Student: The target is a PqqD family protein from Pseudomonadota.

Target sequence: MDSAMDWDIRPRRAPEIELREVVDGFVAYDPRRDRIHFLNPTAAFVLESCDGELRAGEIPALVAAGFGLDKPPVEDVEACLATLLREGLLVTAEGSNRR

Starting minibinder: SMSLLEKIEEFLRRLRAAGFIESKFRDGDKPNIVLIKDTEDAIEFVEELIREYEKKREKRPGDEKIEKILEVQREFLEELKQ

In silico complex, binder last:
Amino acid sequence: MDSAMDWDIRPRRAPEIELREVVDGFVAYDPRRDRIHFLNPTAAFVLESCDGELRAGEIPALVAAGFGLDKPPVEDVEACLATLLREGLLVTAEGSNRR
Amino acid sequence: SMSLLEKIEEFLRRLRAAGFIESKFRDGDKPNIVLIKDTEDAIEFVEELIREYEKKREKRPGDEKIEKILEVQREFLEELKQ
Repeated sequence: MDSAMDWDIRPRRAPEIELREVVDGFVAYDPRRDRIHFLNPTAAFVLESCDGELRAGEIPALVAAGFGLDKPPVEDVEACLATLLREGLLVTAEGSNRR
Repeated sequence: SMSLLEKIEEFLRRLRAAGFIESKFRDGDKPNIVLIKDTEDAIEFVEELIREYEKKREKRPGDEKIEKILEVQREFLEELKQ
């Protein structure tokens, strides 16, 4: 069983996902699967950080800065990224082509 | 009748109008991402929101913003259960 997270990936929002801004979070709609996701402020911040240019390993420090946290919340960010990737809200170019 | 997505969008517009703002990094043990596949999932989600706002009301009794938000949440819950 492979690790759930390769911190060197550069995730970005899947182009088919429709985002609807609500207060400080998002409703993300996947029209291909007819699925609705509520993203709280943390998940919304993680998703917005995924611009295809940042490595996943850079995101925990950004979250800490954005929310005024004492230390990078690596476990929370990993859980967010894993779910966003699993549900198809994020995509990468580097996924399964590694050896 | 309105689709589930349309119902959720209207609910969120009413919450915003009532002054709902959420900016915390983590809200208790709640998951950061909630999948809503159907009306039953939506009901569970709204029930959790109500429980959280009832706790806020206990800490700030008589807060008009909290009461307005709870009203919107409860009205939506009723609409989902029809």

All the complexes and binding outcomes here are computed predictions, not measurements.

What do the swaps E9D, L12F and F45L do to binding? In the binder's first helix, Glu9 forms a salt bridge with target Arg20, and Leu12 touches target Val22 and Phe38. Phe45, in the second helix, also meets Phe38.

Tutor: They strengthen predicted binding, so this candidate becomes the template for further swaps. Asp9 keeps the salt bridge, Leu45 still meets Phe38, and Phe12 additionally reaches target Val27. The ring may fill that hydrophobic patch better, though the swaps share the credit.

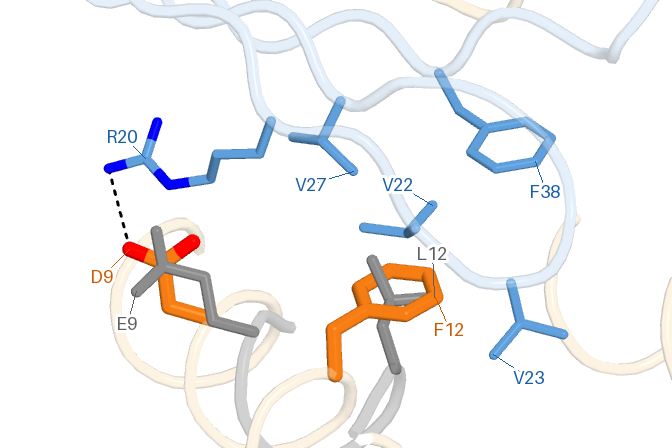
L12F and E9D near target Arg20, Val22, Val27 and Phe38, with old side chains gray, new ones orange and target residues blue. Here and below, any dashes link polar atoms that lie close in one sampled model; only those that persist from model to model count as bonds in the text.

Student: Would L5E, F25P and P31I hurt the binder's grip? Leu5, in the first helix, lies against target Tyr29 and Ile36. In the loop, Phe25 touches target Pro41, Phe45 and Phe67, while Pro31 touches Thr42, Ala43, Asp76 and Cys80.

Tutor: Yes, predicted binding weakens greatly, and the template stays. No reliable complex emerges, so the new contacts are unknown. Putting charge on a hydrophobic surface and moving a proline within the loop could each contribute.

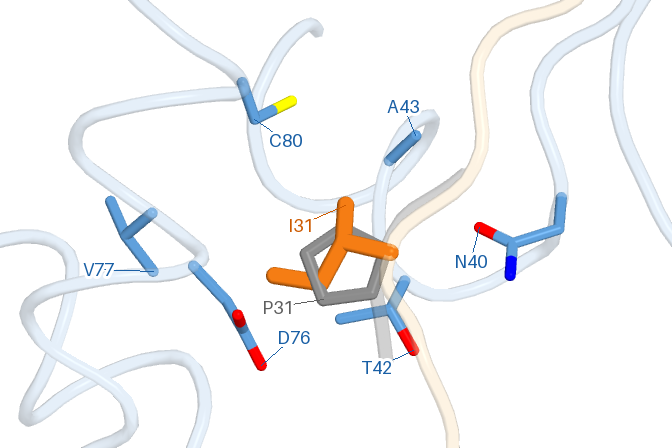
P31I beside target Thr42, Ala43, Asp76 and Cys80.

Student: Are E10D and L45F tolerated without loss of affinity? Glu10, in the first helix, has no consistent partner, and Leu45 touches target Phe38.

Tutor: Yes, and predicted affinity even improves, making this the template. Asp10 remains free of steady contacts, the restored Phe45 meets Phe38, and binder Phe12 gains target Val23. Binder Glu52 also no longer sits near the like-charged target Asp24. Aromatic packing or reduced repulsion might help, but neither swap is isolated.

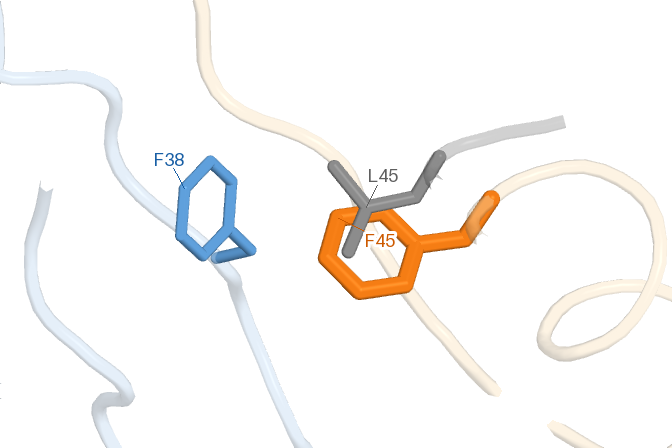
L45F next to target Phe38.

Student: Can you tell me whether L5V damages the interface? Leu5 rests on target Tyr29 and Ile36.

Tutor: Yes, binding likely suffers, so the template keeps leucine. Val5 reaches the same partners, but binder Asp9 packs less against target Arg20, and Phe12 loses target Val23. Valine is shorter and less suited to a helix, which may unsettle the packing.

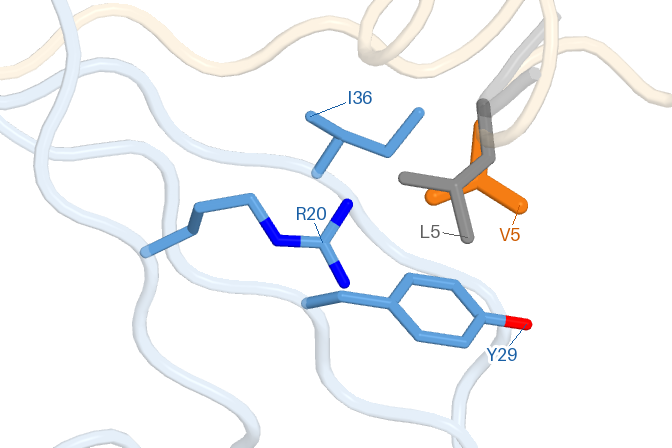
L5V with target Arg20, Tyr29 and Ile36.

Student: What happens to affinity with V34S and I36V? Both sit in the binder's strand. Val34 forms a backbone hydrogen bond with target Phe38, and binder Ile36 has both a backbone bond and packing with the target's own Ile36.

Tutor: Predicted affinity falls sharply, and both swaps are dropped. The backbone bonds survive, and Val36 even touches Phe38. Smaller side chains may bury less hydrophobic surface, and serine supports a strand less well than valine.

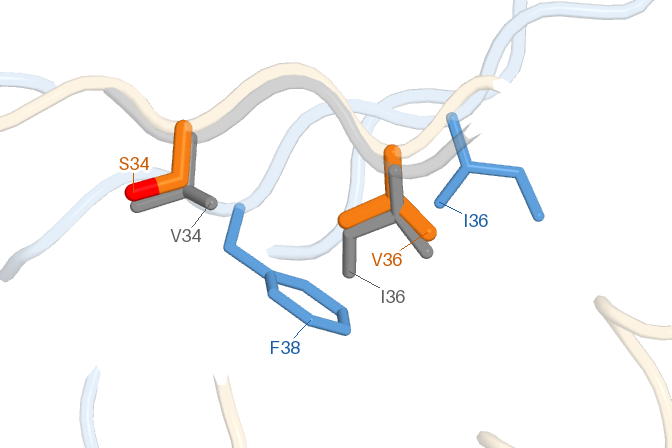
I36V and V34S alongside target Ile36 and Phe38.

Student: What do L35Y and I36F do to binding? In that strand, Leu35 touches target Arg35 and His37, and Ile36 pairs with target Ile36.

Tutor: They weaken modelled binding greatly, leaving the template unchanged. Both rings keep the old partners, and Phe36 adds target Phe38. However, binder Asp29 and Lys30 lose backbone hydrogen bonds to target Thr42 and Asn40. The extra bulk may displace the neighboring loop.

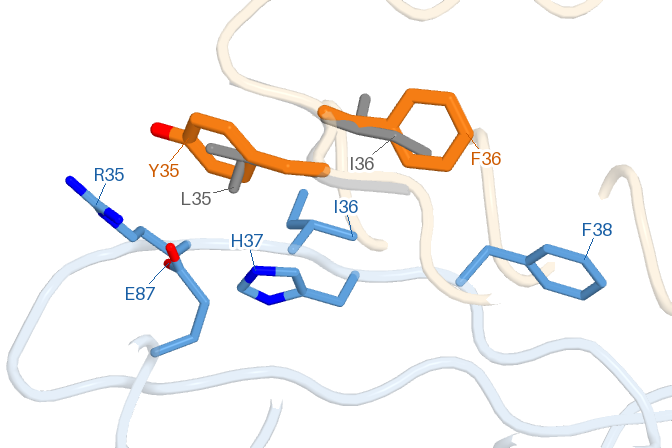
L35Y and I36F with target Arg35, Ile36, His37 and Phe38.

Student: Would I8P, K30Q and Y53F hurt the grip? Ile8, in the first helix, touches target Ile36. Loop residue Lys30 meets target Asp76 and makes a backbone hydrogen bond to Asn40. Tyr53, in the second helix, hydrogen-bonds to target Asp24.

Tutor: Yes, predicted binding is far weaker, with no trustworthy pose, so none carries forward. Proline could break the helix, though losing the lysine's charge and the tyrosine's hydroxyl may also matter.

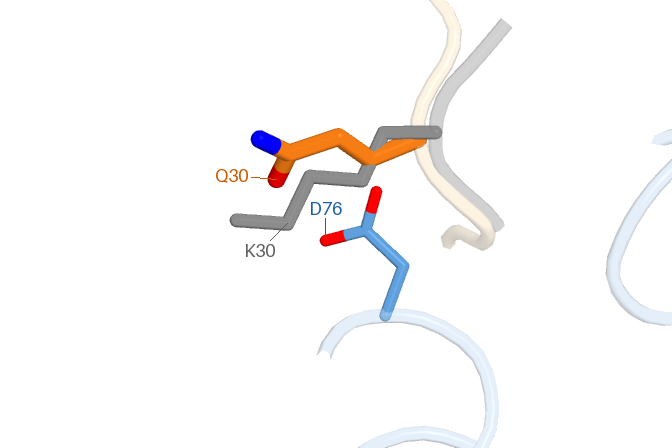
K30Q near target Asp76.

Student: Are L5K, F25R and P31E tolerated? Leu5 contacts target Tyr29 and Ile36, Phe25 contacts target Phe45 and Phe67, and Pro31 lies against target Thr42, Ala43, Asp76 and Cys80.

Tutor: No, much predicted affinity is lost, and the template stands. Lys5 leaves Ile36 and approaches the positive target Arg20, while Glu31 only grazes target Asn40. Arg25 touches target Leu69 and forms a salt bridge with Asp76, which apparently cannot make up for the lost hydrophobic packing.

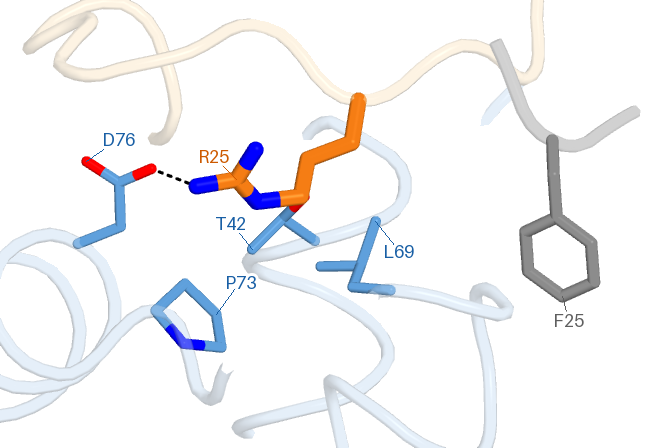
F25R with target Thr42, Leu69, Pro73 and Asp76, the old binder laid onto the new pose.

Student: Do L5K, F12W and K30I damage the interface? Leu5 sits on target Tyr29 and Ile36, Phe12 covers target Val22, Val23, Val27 and Phe38, and Lys30 meets target Asn40 and Asp76.

Tutor: Yes, binding likely suffers badly, so these are discarded. Ile30 keeps its contacts, but Lys5 again leaves Ile36 and nears Arg20, and Trp12 retains only Val22. Tryptophan may be too large, although the lysine could account for much of the loss.

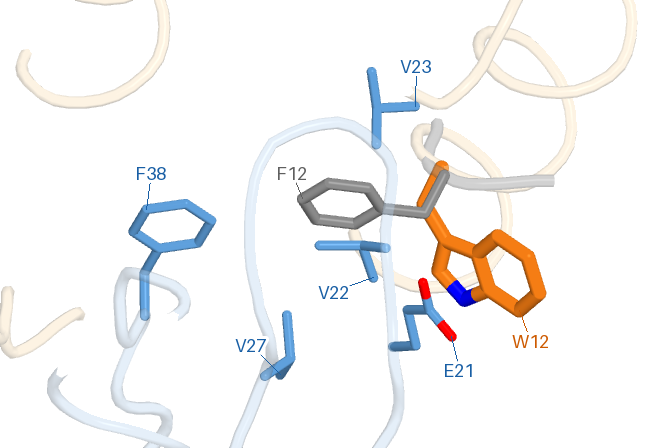
F12W among target Val22, Val23, Val27 and Phe38.

Student: What happens to affinity when I21T is introduced? Ile21 is in the binder's loop and has no lasting target contact.

Tutor: Predicted affinity rises greatly, and this becomes the template. Thr21 only brushes target Asp24, but binder Ser23 gains hydrogen bonds to Asp24, including a backbone one, and Leu5 gains target Arg20. Binder Asp29 and Lys30 give up their backbone bonds to the target. The effect seems indirect: a smaller, polar residue may let the loop settle differently.

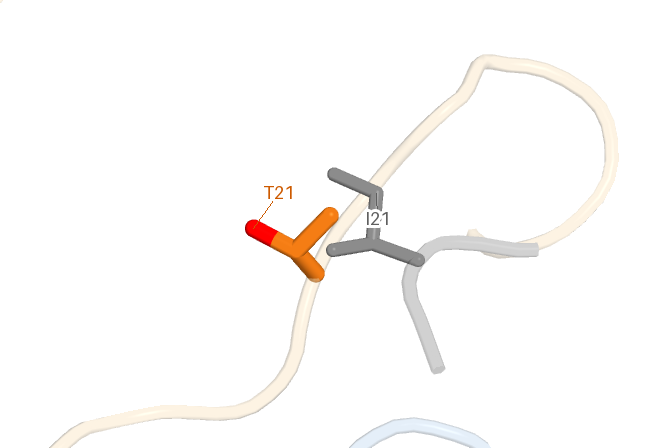
I21T, with no target residue close enough to be drawn.

Student: What does F12L do to binding? Phe12 now touches target Val22, Val27 and Phe38.

Tutor: It weakens predicted binding greatly, so phenylalanine stays. Leu12 keeps both valines but misses Phe38. This lone swap suggests that the ring's value lies in spanning the whole patch.

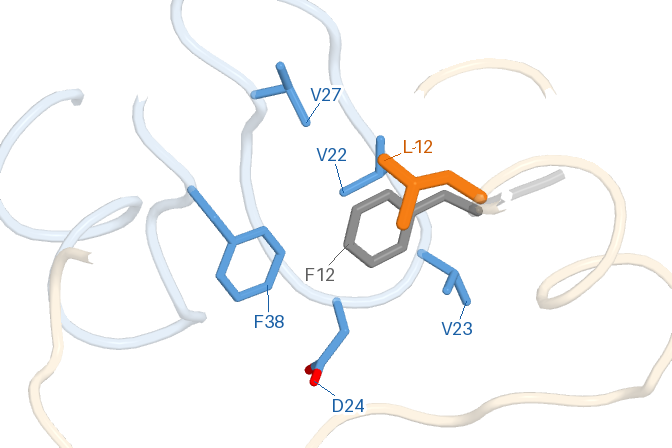
F12L facing target Val22, Val27 and Phe38.

Student: Would F12M with I36L hurt the grip? Phe12 spans that same patch, and binder Ile36 pairs with target Ile36.

Tutor: Yes, the expected grip is far weaker, and neither is kept. Met12 holds Val22 and Phe38 but misses Val27. Leu36 keeps its contacts, though binder Leu5 loses target Ile36. Side-chain shape probably matters as well as hydrophobicity.

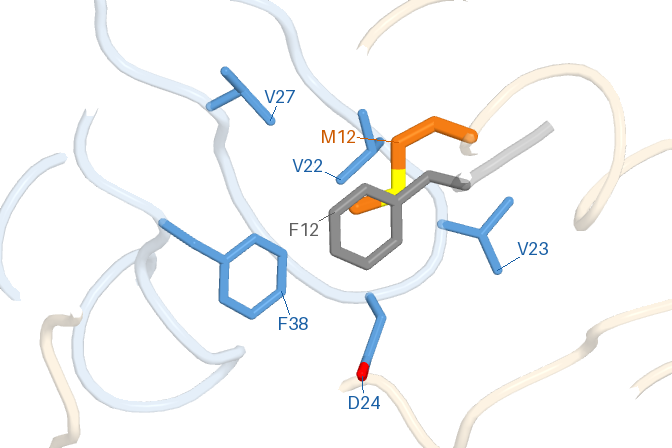
F12M near target Val22, Val27 and Phe38.

Student: Is L4V tolerated without loss of affinity? Leu4, early in the first helix, rests on target Ile36.

Tutor: No, predicted affinity drops steeply, and Leu4 remains. Val4 still touches Ile36, but binder Ile8 no longer does, and Ser23 loses its backbone bond to target Asp24. The shorter, beta-branched side chain may change how the helix sits.

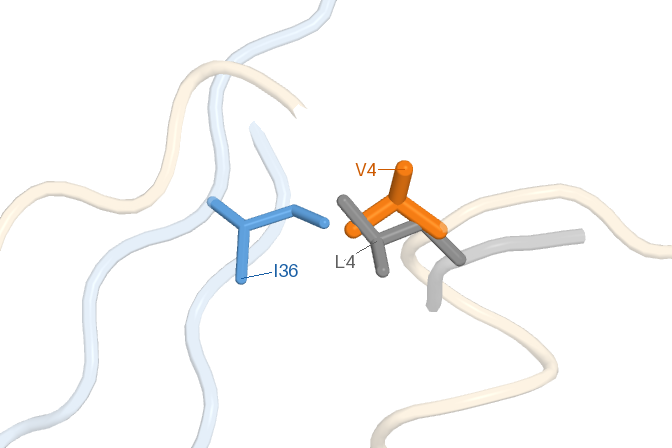
L4V against target Ile36.

Student: Can you tell me whether D9F and F45H damage the interface? Asp9 forms the salt bridge with target Arg20, and binder Phe45 touches target Phe38.

Tutor: Yes, binding likely suffers heavily, so the template is retained. Phe9 contacts target Arg20, Val22 and Val27, and His45 still meets Phe38. The salt bridge is gone, as are binder Ser23's bonds to target Asp24. Those losses, or the more polar ring at 45, may outweigh the added packing.

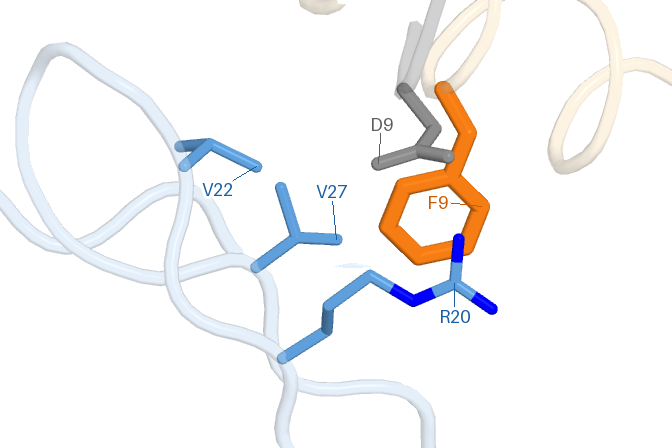
D9F with target Arg20, Val22 and Val27.

Student: What happens to affinity with L5K alone? Leu5 now touches target Arg20, Tyr29 and Ile36.

Tutor: Computed affinity falls sharply, and the swap is dropped. Lys5 keeps Tyr29 and Ile36 but loses Arg20, and binder Ser23's backbone bond to target Asp24 disappears. A positive charge probably suits this hydrophobic site beside an arginine poorly.

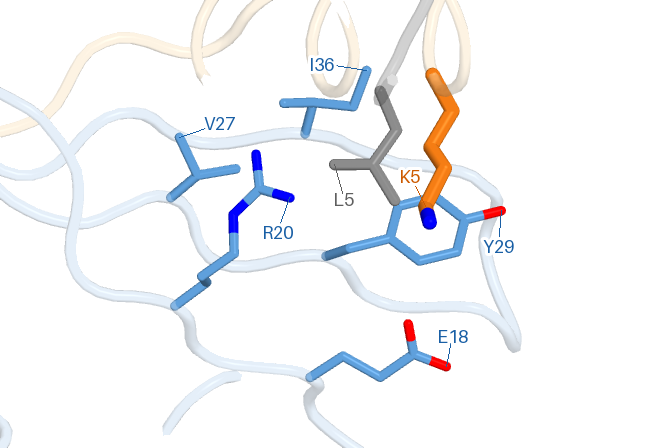
L5K near target Arg20, Tyr29 and Ile36.

Student: What do D9E and E22L do to binding? Asp9 pairs with target Arg20, and Glu22, in the binder's loop, touches target Pro41.

Tutor: They weaken predicted binding greatly, so neither carries forward. Glu9 preserves the salt bridge, while Leu22 moves to target Val23, and binder Ser23 loses its bonds to Asp24. A rearranged loop is a plausible cause, but the swaps cannot be separated.

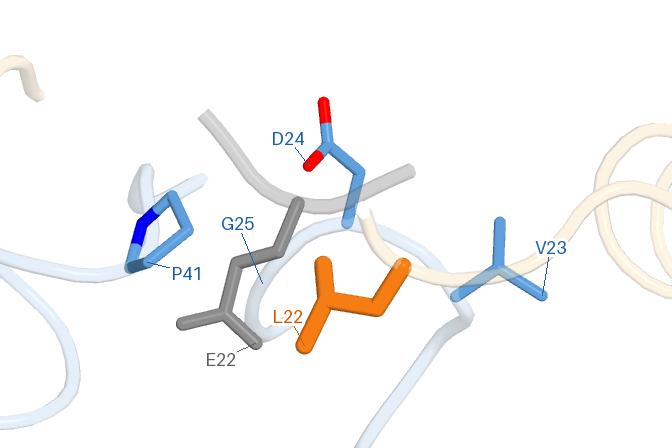
E22L beside target Val23, Asp24 and Pro41.

Student: Would F12Y and F20L hurt the grip? Phe12 covers target Val22, Val27 and Phe38, and loop residue Phe20 touches target Val23 and Asp24.

Tutor: Yes, modelled binding weakens, and the template stays. Tyr12 loses Val27, and Leu20 loses Asp24. The added hydroxyl may fit the hydrophobic patch poorly, or the smaller leucine may cover too little.

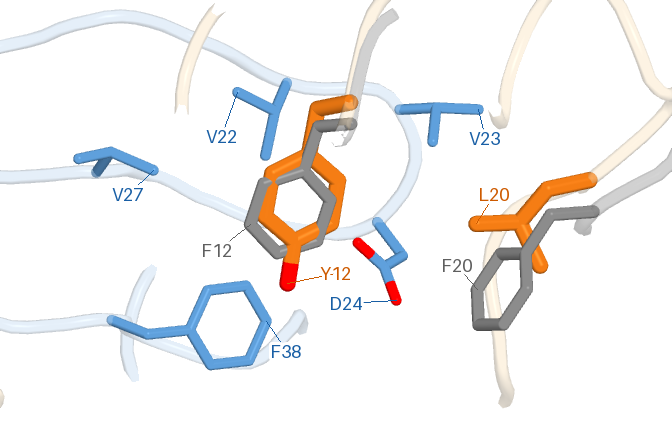
F12Y and F20L with target Val22, Val23, Asp24, Val27 and Phe38.

Student: Which design comes out best overall?

Tutor: The I21T candidate, which is predicted to bind far better than the start and has a confidently modelled interface. It carries E9D, E10D, L12F and I21T, with position 45 back to phenylalanine.

Final sequence: SMSLLEKIDDFFRRLRAAGFTESKFRDGDKPNIVLIKDTEDAIEFVEELIREYEKKREKRPGDEKIEKILEVQREFLEELKQ

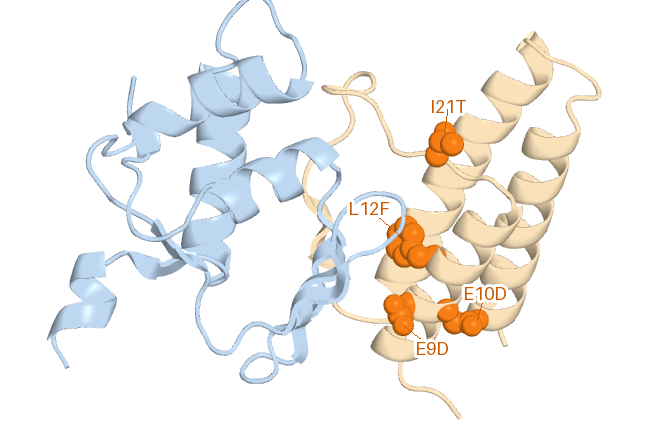
The final complex, with the target pale blue, the binder pale orange and side chains that differ from the start as orange spheres.

Student: So what does this target want from a binder?

Tutor: The predictions favor hydrophobic side chains of well-matched shape around a paired strand. Binder Val34 and Ile36 make backbone bonds to target Phe38 and Ile36, flanked by Ile33 and Leu35. Leu4, Leu5 and Ile8 gather on target Ile36, Phe12 spans target Val22, Val27 and Phe38, and Phe45 also meets Phe38. The lone swaps give the clearest support for leucine at 4 and 5 and phenylalanine at 12.

Around that core, they favor an acidic residue at 9 facing target Arg20, and threonine at 21, with Ser23 bonding to target Asp24. Binder Phe25 lies against target Val63, Phe67 and Leu69, while Arg26 pairs with Asp76.

They argue against valine at 4 or 5, lysine at 5 and leucine at 12. Less certainly, since these came in combinations, they disfavor proline in the first helix, resized strand residues, other replacements for Phe12, and charge at 25 or 31.